Q: What is the target?

A: RsfS, a ribosomal silencing factor from Eubacteriales. The site spans strands, loops and helices, mixing acidic side chains with aromatic and aliphatic ones. The structures and binding outcomes here all come from computation, not measurement.

Q: The target sequence is MEESTSKRNLQNATPLELAGAIIGELSKTRADNIKMLHVSDQTIIADYFVICTGTSNTQIRAISNTLEVKMGEMNVYPSHIEGLDEAAWVLLDYGSVIVHIFNSETRRFYNLEKLWADGADIDISKYIVVE

The starting nanobody, numbered sequentially along its chain, is QVQLQESGGGLVQAGGSLRLSCAASGTSSSIRSMGWYRQAPGKEREFVATILGSRIPSYADSVKGRFTISRDNAKNTVYLQMNSLKPEDTAVYYCAVGIIDRDSGNKPVGYWGQGTQVTVSS

Computed backbone of the complex, before any changes:
């Protein structure tokens, strides 16, 4: 992971490039158990779900706010954010990529990974930031 | 306590269409998902479609391209437009609603409707 990635302009990024950048920022903010699911379909407006876990409502809000700031530095802005008040499940709509930040209980309850029957997990190791 | 009012089921010939609706009331808590599951006789209840949050649809592979889910957020009502129906779609369809319950410390809670029968004849 290079230091200059935060200086990139991603306004014309492919969905995969966008998802990778998002995963990188979530990793830097210490979001747990980050997963990327390929969800593209002719009837669905997004290409990927990126799913992760925070350990407290304070951390979940911090992960969400930091992601928004860092992606904004790369000229990428969510069209919609919901769930910040409860911080049990924050949803950020980046168009081709939908980000879901859960606490552990709520992630188990909704179990979005199960809803995608093909279960196609994408290898994200190259996007993860090691400290 | 959330109350769910389902409607729109019935008998239809293969290739036909039905529209299910489900209205949720009785909570000031945020409704974070609304959707549909179904259960055919002798089978486990299975996912059909849901709206994640206020606007993100998700579908089971078996219904993609034939079913369309939508939500009227002002009315807390979810709809399922079912086109090109097949005999295999015959089931009891259940509305499912998930909230983040403020009164329980923002715990996730789910509610099921009583179900509506959809029968697709060949």
């Amino acid at each position: 992971m290079e230091e200059s990635t935060s200086k990139r302009n991603l306004q014309n990024a492919t969905p995969l490039e966008l998802a990778g950048a998002i995963i990188g920022e979530l990793s830097k903010t210490r979001a747990d158990n980050i997963k990327m699911l390929h969800v593209s379909d002719q009837t669905i407006i997004a290409d990927y779900f990126v799913i992760c876990t925070g350990t407290s409502n304070t951390q979940i809000r911090a992960i969400s706010n930091t992601l928004e700031v860092k992606m904004g530095e790369m000229n990428v802005y969510p069209s919609h954010i919901e769930g910040l008040d409860e911080a049990a499940w924050v949803l950020l709509d980046y168009g081709s990529v939908i980000v879901h930040i859960f606490n552990s209980e709520t992630r188990r309850f909704y179990n979005l990974e199960k809803l995608w029957a093909d279960g196609a997990d994408i290898d994200i190791s190259k996007y993860i930031v090691v400290e | 306590q959330v109350q769910l009012q389902e409607s729109g089921g019935g008998l239809v010939q293969a290739g036909g269409s039905l529209r299910l609706s489900c209205a949720a009331s009785g909570t000031s808590s945020s409704i974070r998902s609304m959707g549909w599951y179904r259960q055919a006789p002798g089978k486990e209840r299975e996912f059909v479609a849901t709206i994640l949050g206020s606007r993100i649809p998700s579908y089971a592979d078996s219904v993609k391209g034939r079913f369309t889910i939508s939500r009227d957020n002002a009315k807390n009502t979810v709809y399922l437009q079912m086109n090109s129906l097949k005999p295999e779609d015959t089931a009891v369809y259940y509305c499912a609603v998930g909230i983040i319950d403020r009164d329980s410390g923002n715990k996730p809670v789910g509610y099921w409707g009583q179900g509506t029968q959809v029968t697709v004849s060949s």

Replaced residues are the binder's, and the residues they touch are the target's. True or false: phenylalanine in place of Pro108, which rests in CDR3 against Glu105, Thr106 and Phe109, would cost some binding.

A: True, predicted binding falls. The ring reaches Trp89 and Tyr110 but leaves Glu105, and the binder's Lys107 loses its salt bridge there. Compact proline probably seats this loop better.

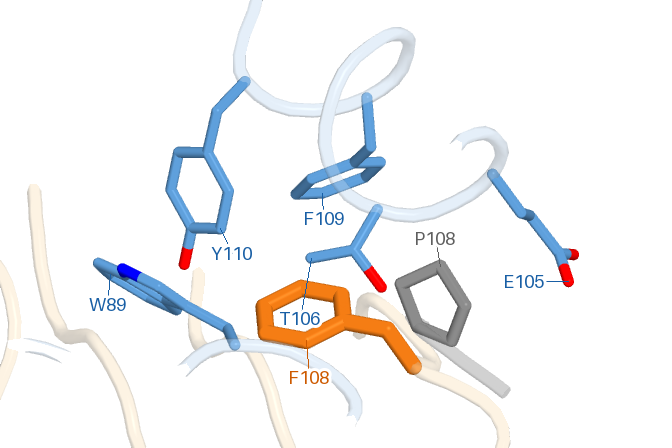
Phenylalanine (orange) in place of Pro108 (gray), with target residues including Glu105 and Phe109 in blue. These views use one predicted model apiece and draw its polar contacts as dashes; the text follows the consensus of the predictions, so the two can differ.

Q: Would you expect glycine in place of Asn106, a CDR3 residue touching Glu86, to loosen the hold?

A: Yes, the modelled hold loosens greatly, and no reliable pose emerges. Glycine may leave the loop too flexible.

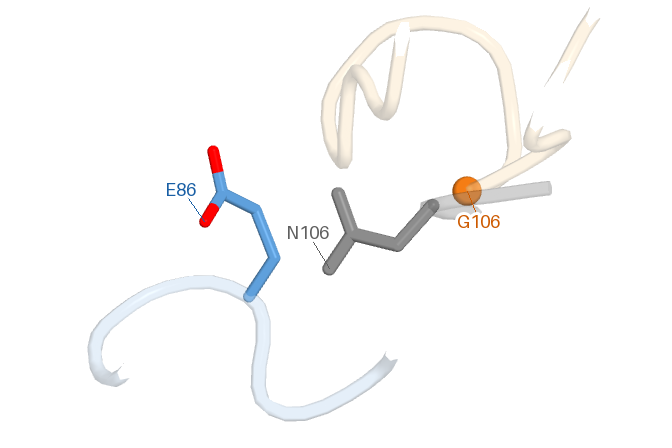
Glycine in place of Asn106, overlaid near the target's Glu86.

Q: Ile56 in CDR2 lies against Ile45, Phe49, Leu91 and Ile98. Would proline in its place be a step backward?

A: Yes, a large one in the prediction, with no dependable pose. Proline likely distorts the backbone and fills this hydrophobic patch poorly.

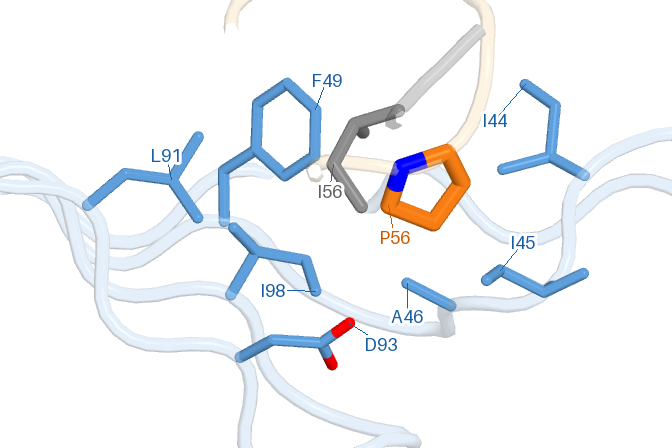
Proline in place of Ile56, overlaid near the target's Ile45, Phe49 and Leu91.

Q: True or false: aspartate in place of Gly98, which grazes Tyr110 from CDR3, would cost binding.

A: True, predicted binding drops sharply and the pose becomes uncertain. There may be no room for a side chain.

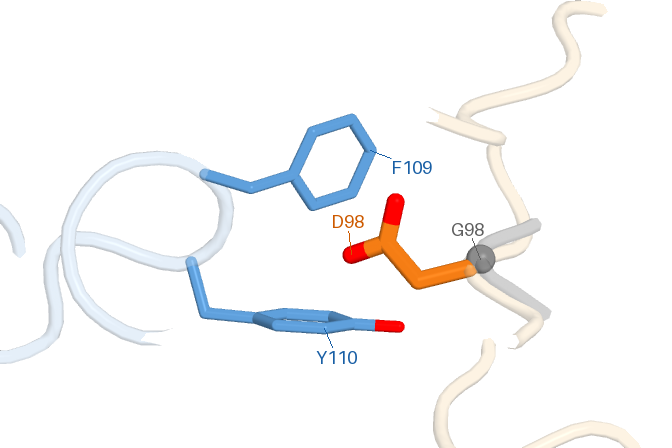
Aspartate in place of Gly98, overlaid near the target's Phe109 and Tyr110.

Q: Would phenylalanine in place of Leu52, a CDR2 residue against Phe49, Trp89 and Leu112, loosen the hold?

A: Yes, the computed hold is far weaker. The binder shifts, putting the ring by Ile45, Ala46, Gly95 and Ser96. The extra bulk seems hard to accommodate in this design.

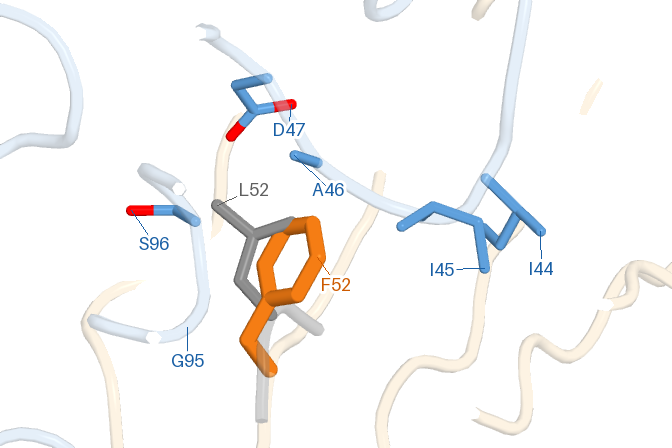
Phenylalanine in place of Leu52, overlaid near the target's Ile45, Ala46, Gly95 and Ser96.

Q: Arg55 in CDR2 hydrogen-bonds to His80 and forms a salt bridge with Asp93. Would tyrosine in its place be a step backward?

A: No, a predicted step forward. Tyrosine lies against His80, Glu82 and Leu91 and hydrogen-bonds to Asp93. Broader packing with a polar tip apparently outweighs the lost charge. This becomes the best design so far, and the next replacement builds on it.

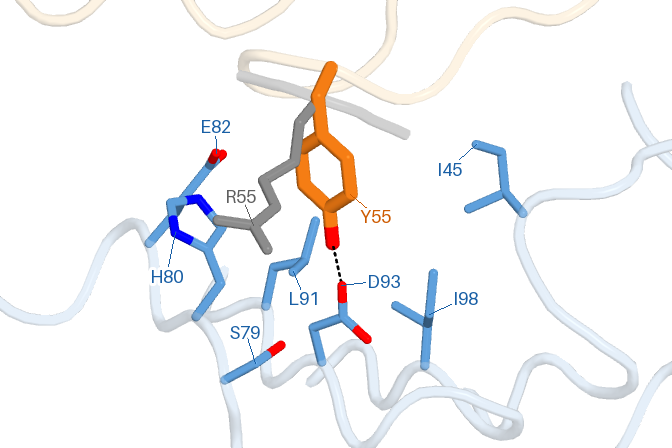
Tyrosine in place of Arg55, with the target's His80, Glu82, Leu91 and Asp93.

Q: Leu52 now touches Trp89 and Leu115. True or false: phenylalanine in its place would cost binding here.

A: False, predicted binding is about the same. The ring keeps both contacts and adds Tyr110 and Leu112. The binder's Tyr55 may steady the pose enough to tolerate it, but leucine stays.

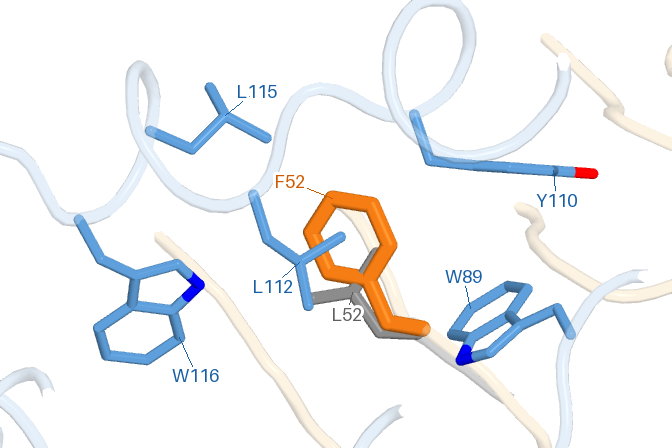
Phenylalanine in place of Leu52, with the target's Trp89, Tyr110, Leu112 and Leu115.

Q: Arg32 in CDR1 forms a salt bridge with Glu82, rests on Trp89 and hydrogen-bonds to its backbone. Would tryptophan in its place loosen the hold?

A: Yes, the modelled hold loosens greatly. Tryptophan touches Glu82, Gly83, Trp89 and Leu91, but that packing apparently cannot make up for arginine's salt bridge and hydrogen bond.

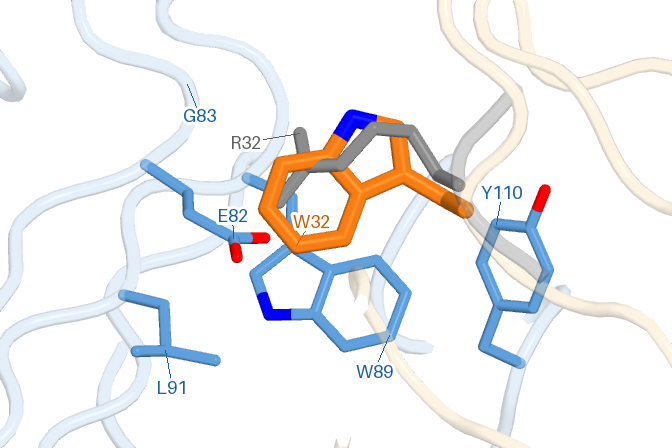
Tryptophan in place of Arg32, with the target's Glu82, Gly83, Trp89 and Leu91.

Q: Would valine in place of Ile56, now touching the target's Ile98, be a step backward?

A: Yes, predicted binding worsens. Valine meets Ile45 and Phe49 but leaves Ile98, and the binder's Tyr55 loses Leu91. Like proline, it may lack isoleucine's reach.

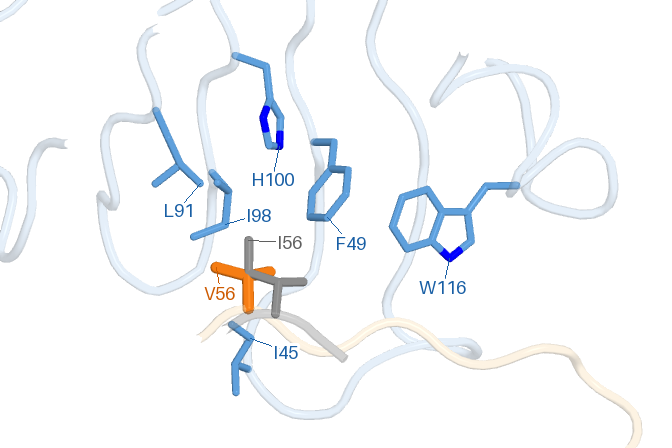
Valine in place of Ile56, with the target's Ile45, Phe49 and Ile98.

Q: True or false: isoleucine in place of Gly98, at the edge of Tyr110, would cost binding.

A: True, the computed loss is large. Isoleucine touches Phe109 and Tyr110, so the contacts alone don't explain it. Crowding is plausible.

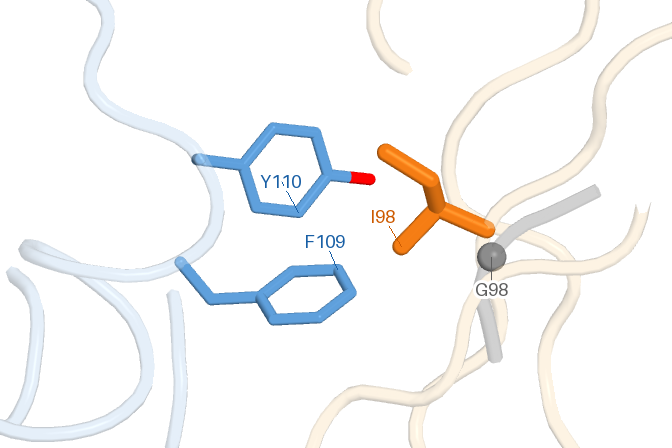
Isoleucine in place of Gly98, with the target's Phe109 and Tyr110.

Q: Would proline in place of Val109, a CDR3 residue just brushing the target's Phe109, loosen the hold?

A: Yes, the predicted hold is much looser. Proline finds no consistent partner, the binder moves, and its Tyr55 stops packing against Leu91 and Asp93. The constrained backbone may reshape the loop.

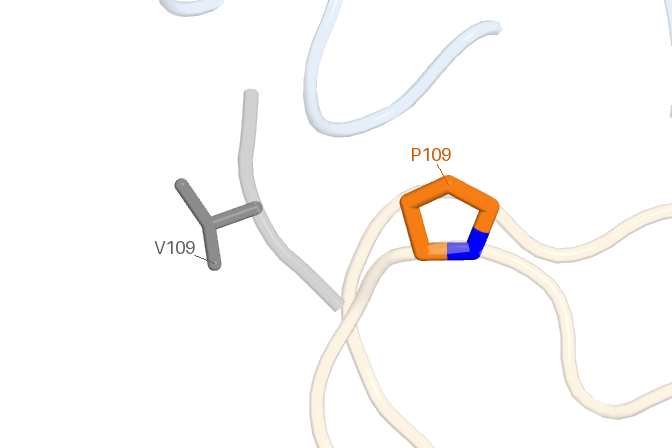
Proline in place of Val109, overlaid with no target residue close enough to draw.

Q: Would tyrosine in place of Ile100, which meets Glu86 and Ala88 from CDR3, be a step backward?

A: Yes, modelled binding worsens. The pose changes, tyrosine makes no lasting contact, and the binder's Asn106 leaves Glu86. The ring may be too large for this target loop.

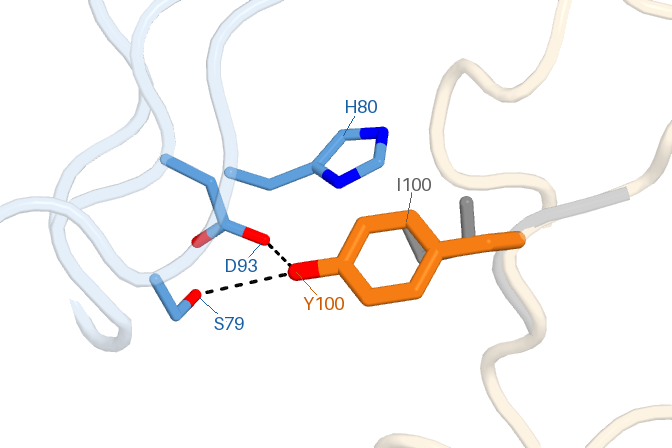
Tyrosine in place of Ile100, overlaid near the target's Ser79, His80 and Asp93.

Q: True or false: tyrosine in place of Gly98, with its faint touch on Tyr110, would cost binding.

A: True, predicted binding falls steeply, although the ring meets Phe109 and Tyr110. Charged, aliphatic and aromatic replacements all fare badly, suggesting a need for glycine's size or backbone freedom.

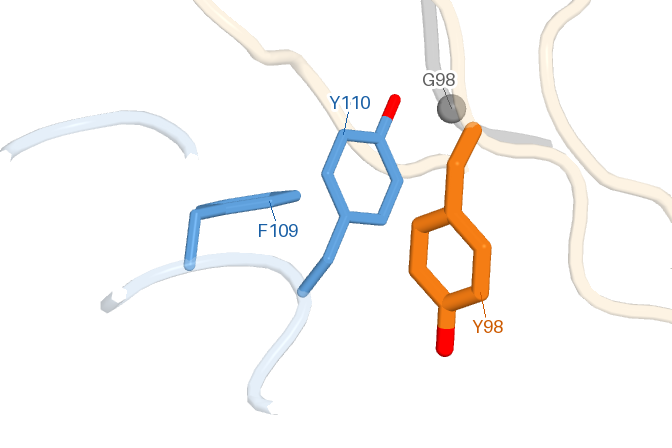
Tyrosine in place of Gly98, with the target's Phe109 and Tyr110.

Q: Would tyrosine in place of Arg32, the partner of Glu82 and Trp89, loosen the hold?

A: Yes, the computed hold loosens, though less than with tryptophan. Tyrosine touches Gly83, Trp89 and Tyr110 and hydrogen-bonds to Glu86, which may partly offset losing arginine's polar bonds.

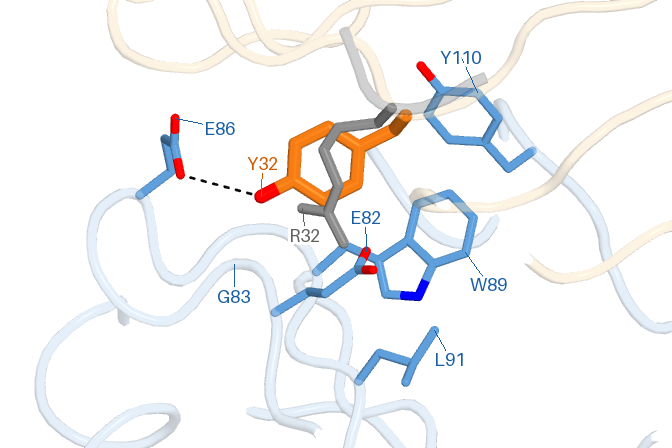
Tyrosine in place of Arg32, with the target's Glu82, Glu86, Trp89 and Tyr110.

Q: Would tyrosine in place of Gly110, a CDR3 residue skimming Phe109, be a step backward?

A: No, the prediction is more like standing still. The ring settles on Phe109 while the binder's Ser58 leaves Trp116, perhaps an even trade. Glycine stays.

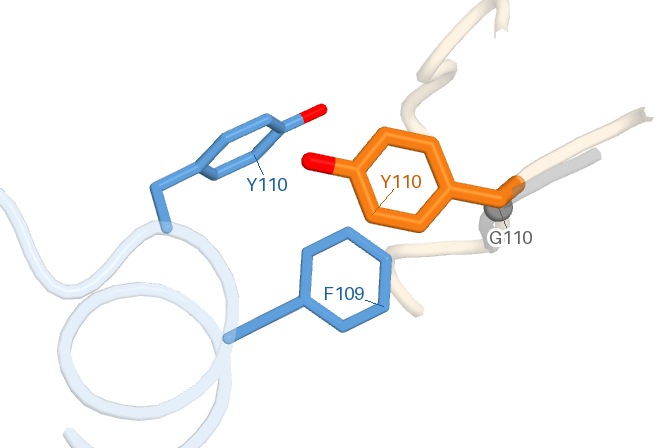
Tyrosine in place of Gly110, with the target's Phe109 and Tyr110.

Q: True or false: tyrosine in place of Ser33, which scarcely reaches Tyr110 from CDR1, would cost binding.

A: True, predicted binding declines. The ring meets Tyr110, and the binder's Leu52 trades Leu115 for Phe49. With hydrogen bonds gained elsewhere, the contacts offer no clear explanation.

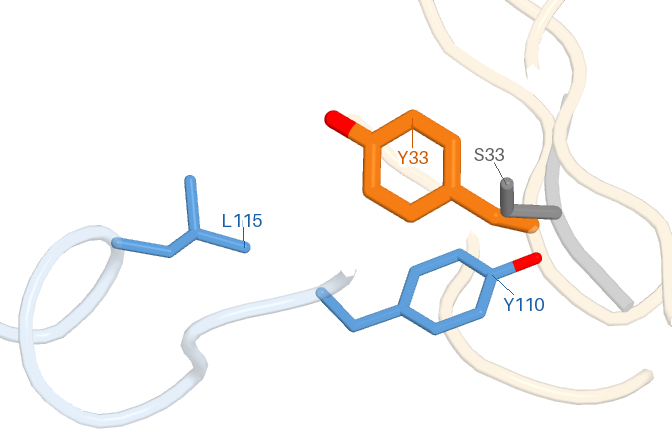
Tyrosine in place of Ser33, with the target's Tyr110 and Leu115.

Q: Would leucine in place of Ser58, which touches Trp116 from CDR2, loosen the hold?

A: No, it tightens the modelled hold. Leucine keeps Trp116 and adds Gln42 and Phe49, while the binder's Ile56 gains Leu91 and its Pro57 backbone hydrogen-bonds to Thr43. Leucine probably fills hydrophobic space that serine leaves open. This replacement is kept.

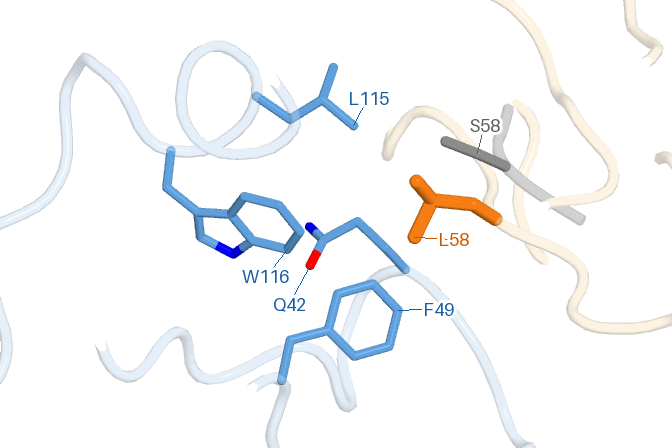
Leucine in place of Ser58, with the target's Gln42, Phe49 and Trp116.

Q: Which design is best overall?

A: The one with tyrosine in place of Arg55 and leucine in place of Ser58. It has a confidently modelled interface and far better predicted binding than the start.

Its sequence is QVQLQESGGGLVQAGGSLRLSCAASGTSSSIRSMGWYRQAPGKEREFVATILGSYIPLYADSVKGRFTISRDNAKNTVYLQMNSLKPEDTAVYYCAVGIIDRDSGNKPVGYWGQGTQVTVSS

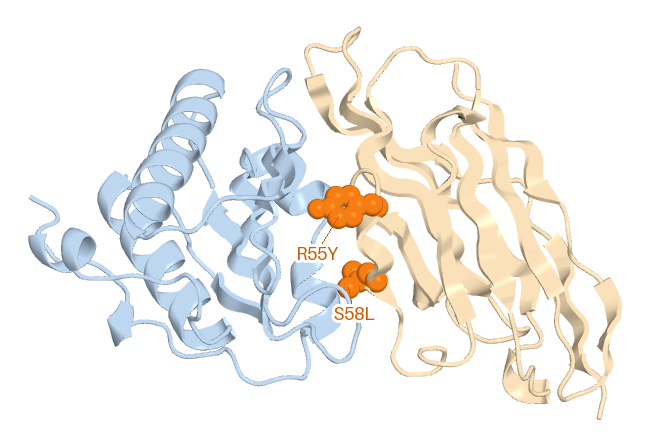
The final complex, with the target pale blue, the binder pale orange, and the binder's Tyr55 and Leu58 side chains as orange spheres.

Q: What does this target want from a binder?

A: The predictions favor aliphatic CDR2 side chains on its hydrophobic surface: the binder's Leu52 against Phe49, Trp89 and Leu112, Ile56 against Ile45, Leu91 and Ile98, and Leu58 against Phe49 and Trp116. At binder position 55 they favor a ring that lies on His80 and hydrogen-bonds to Asp93, and at 32, arginine against Trp89.

In CDR3 they favor keeping Ile100 and Asn106 by the target's Glu86, Lys107 paired with its Glu105, and Pro108 against its helix.

They disfavor side chains at binder position 98, proline at 56 or 109, valine at 56, glycine at 106, and aromatic rings at 32, 33, 100 or 108. Added contacts alone often bring no predicted gain.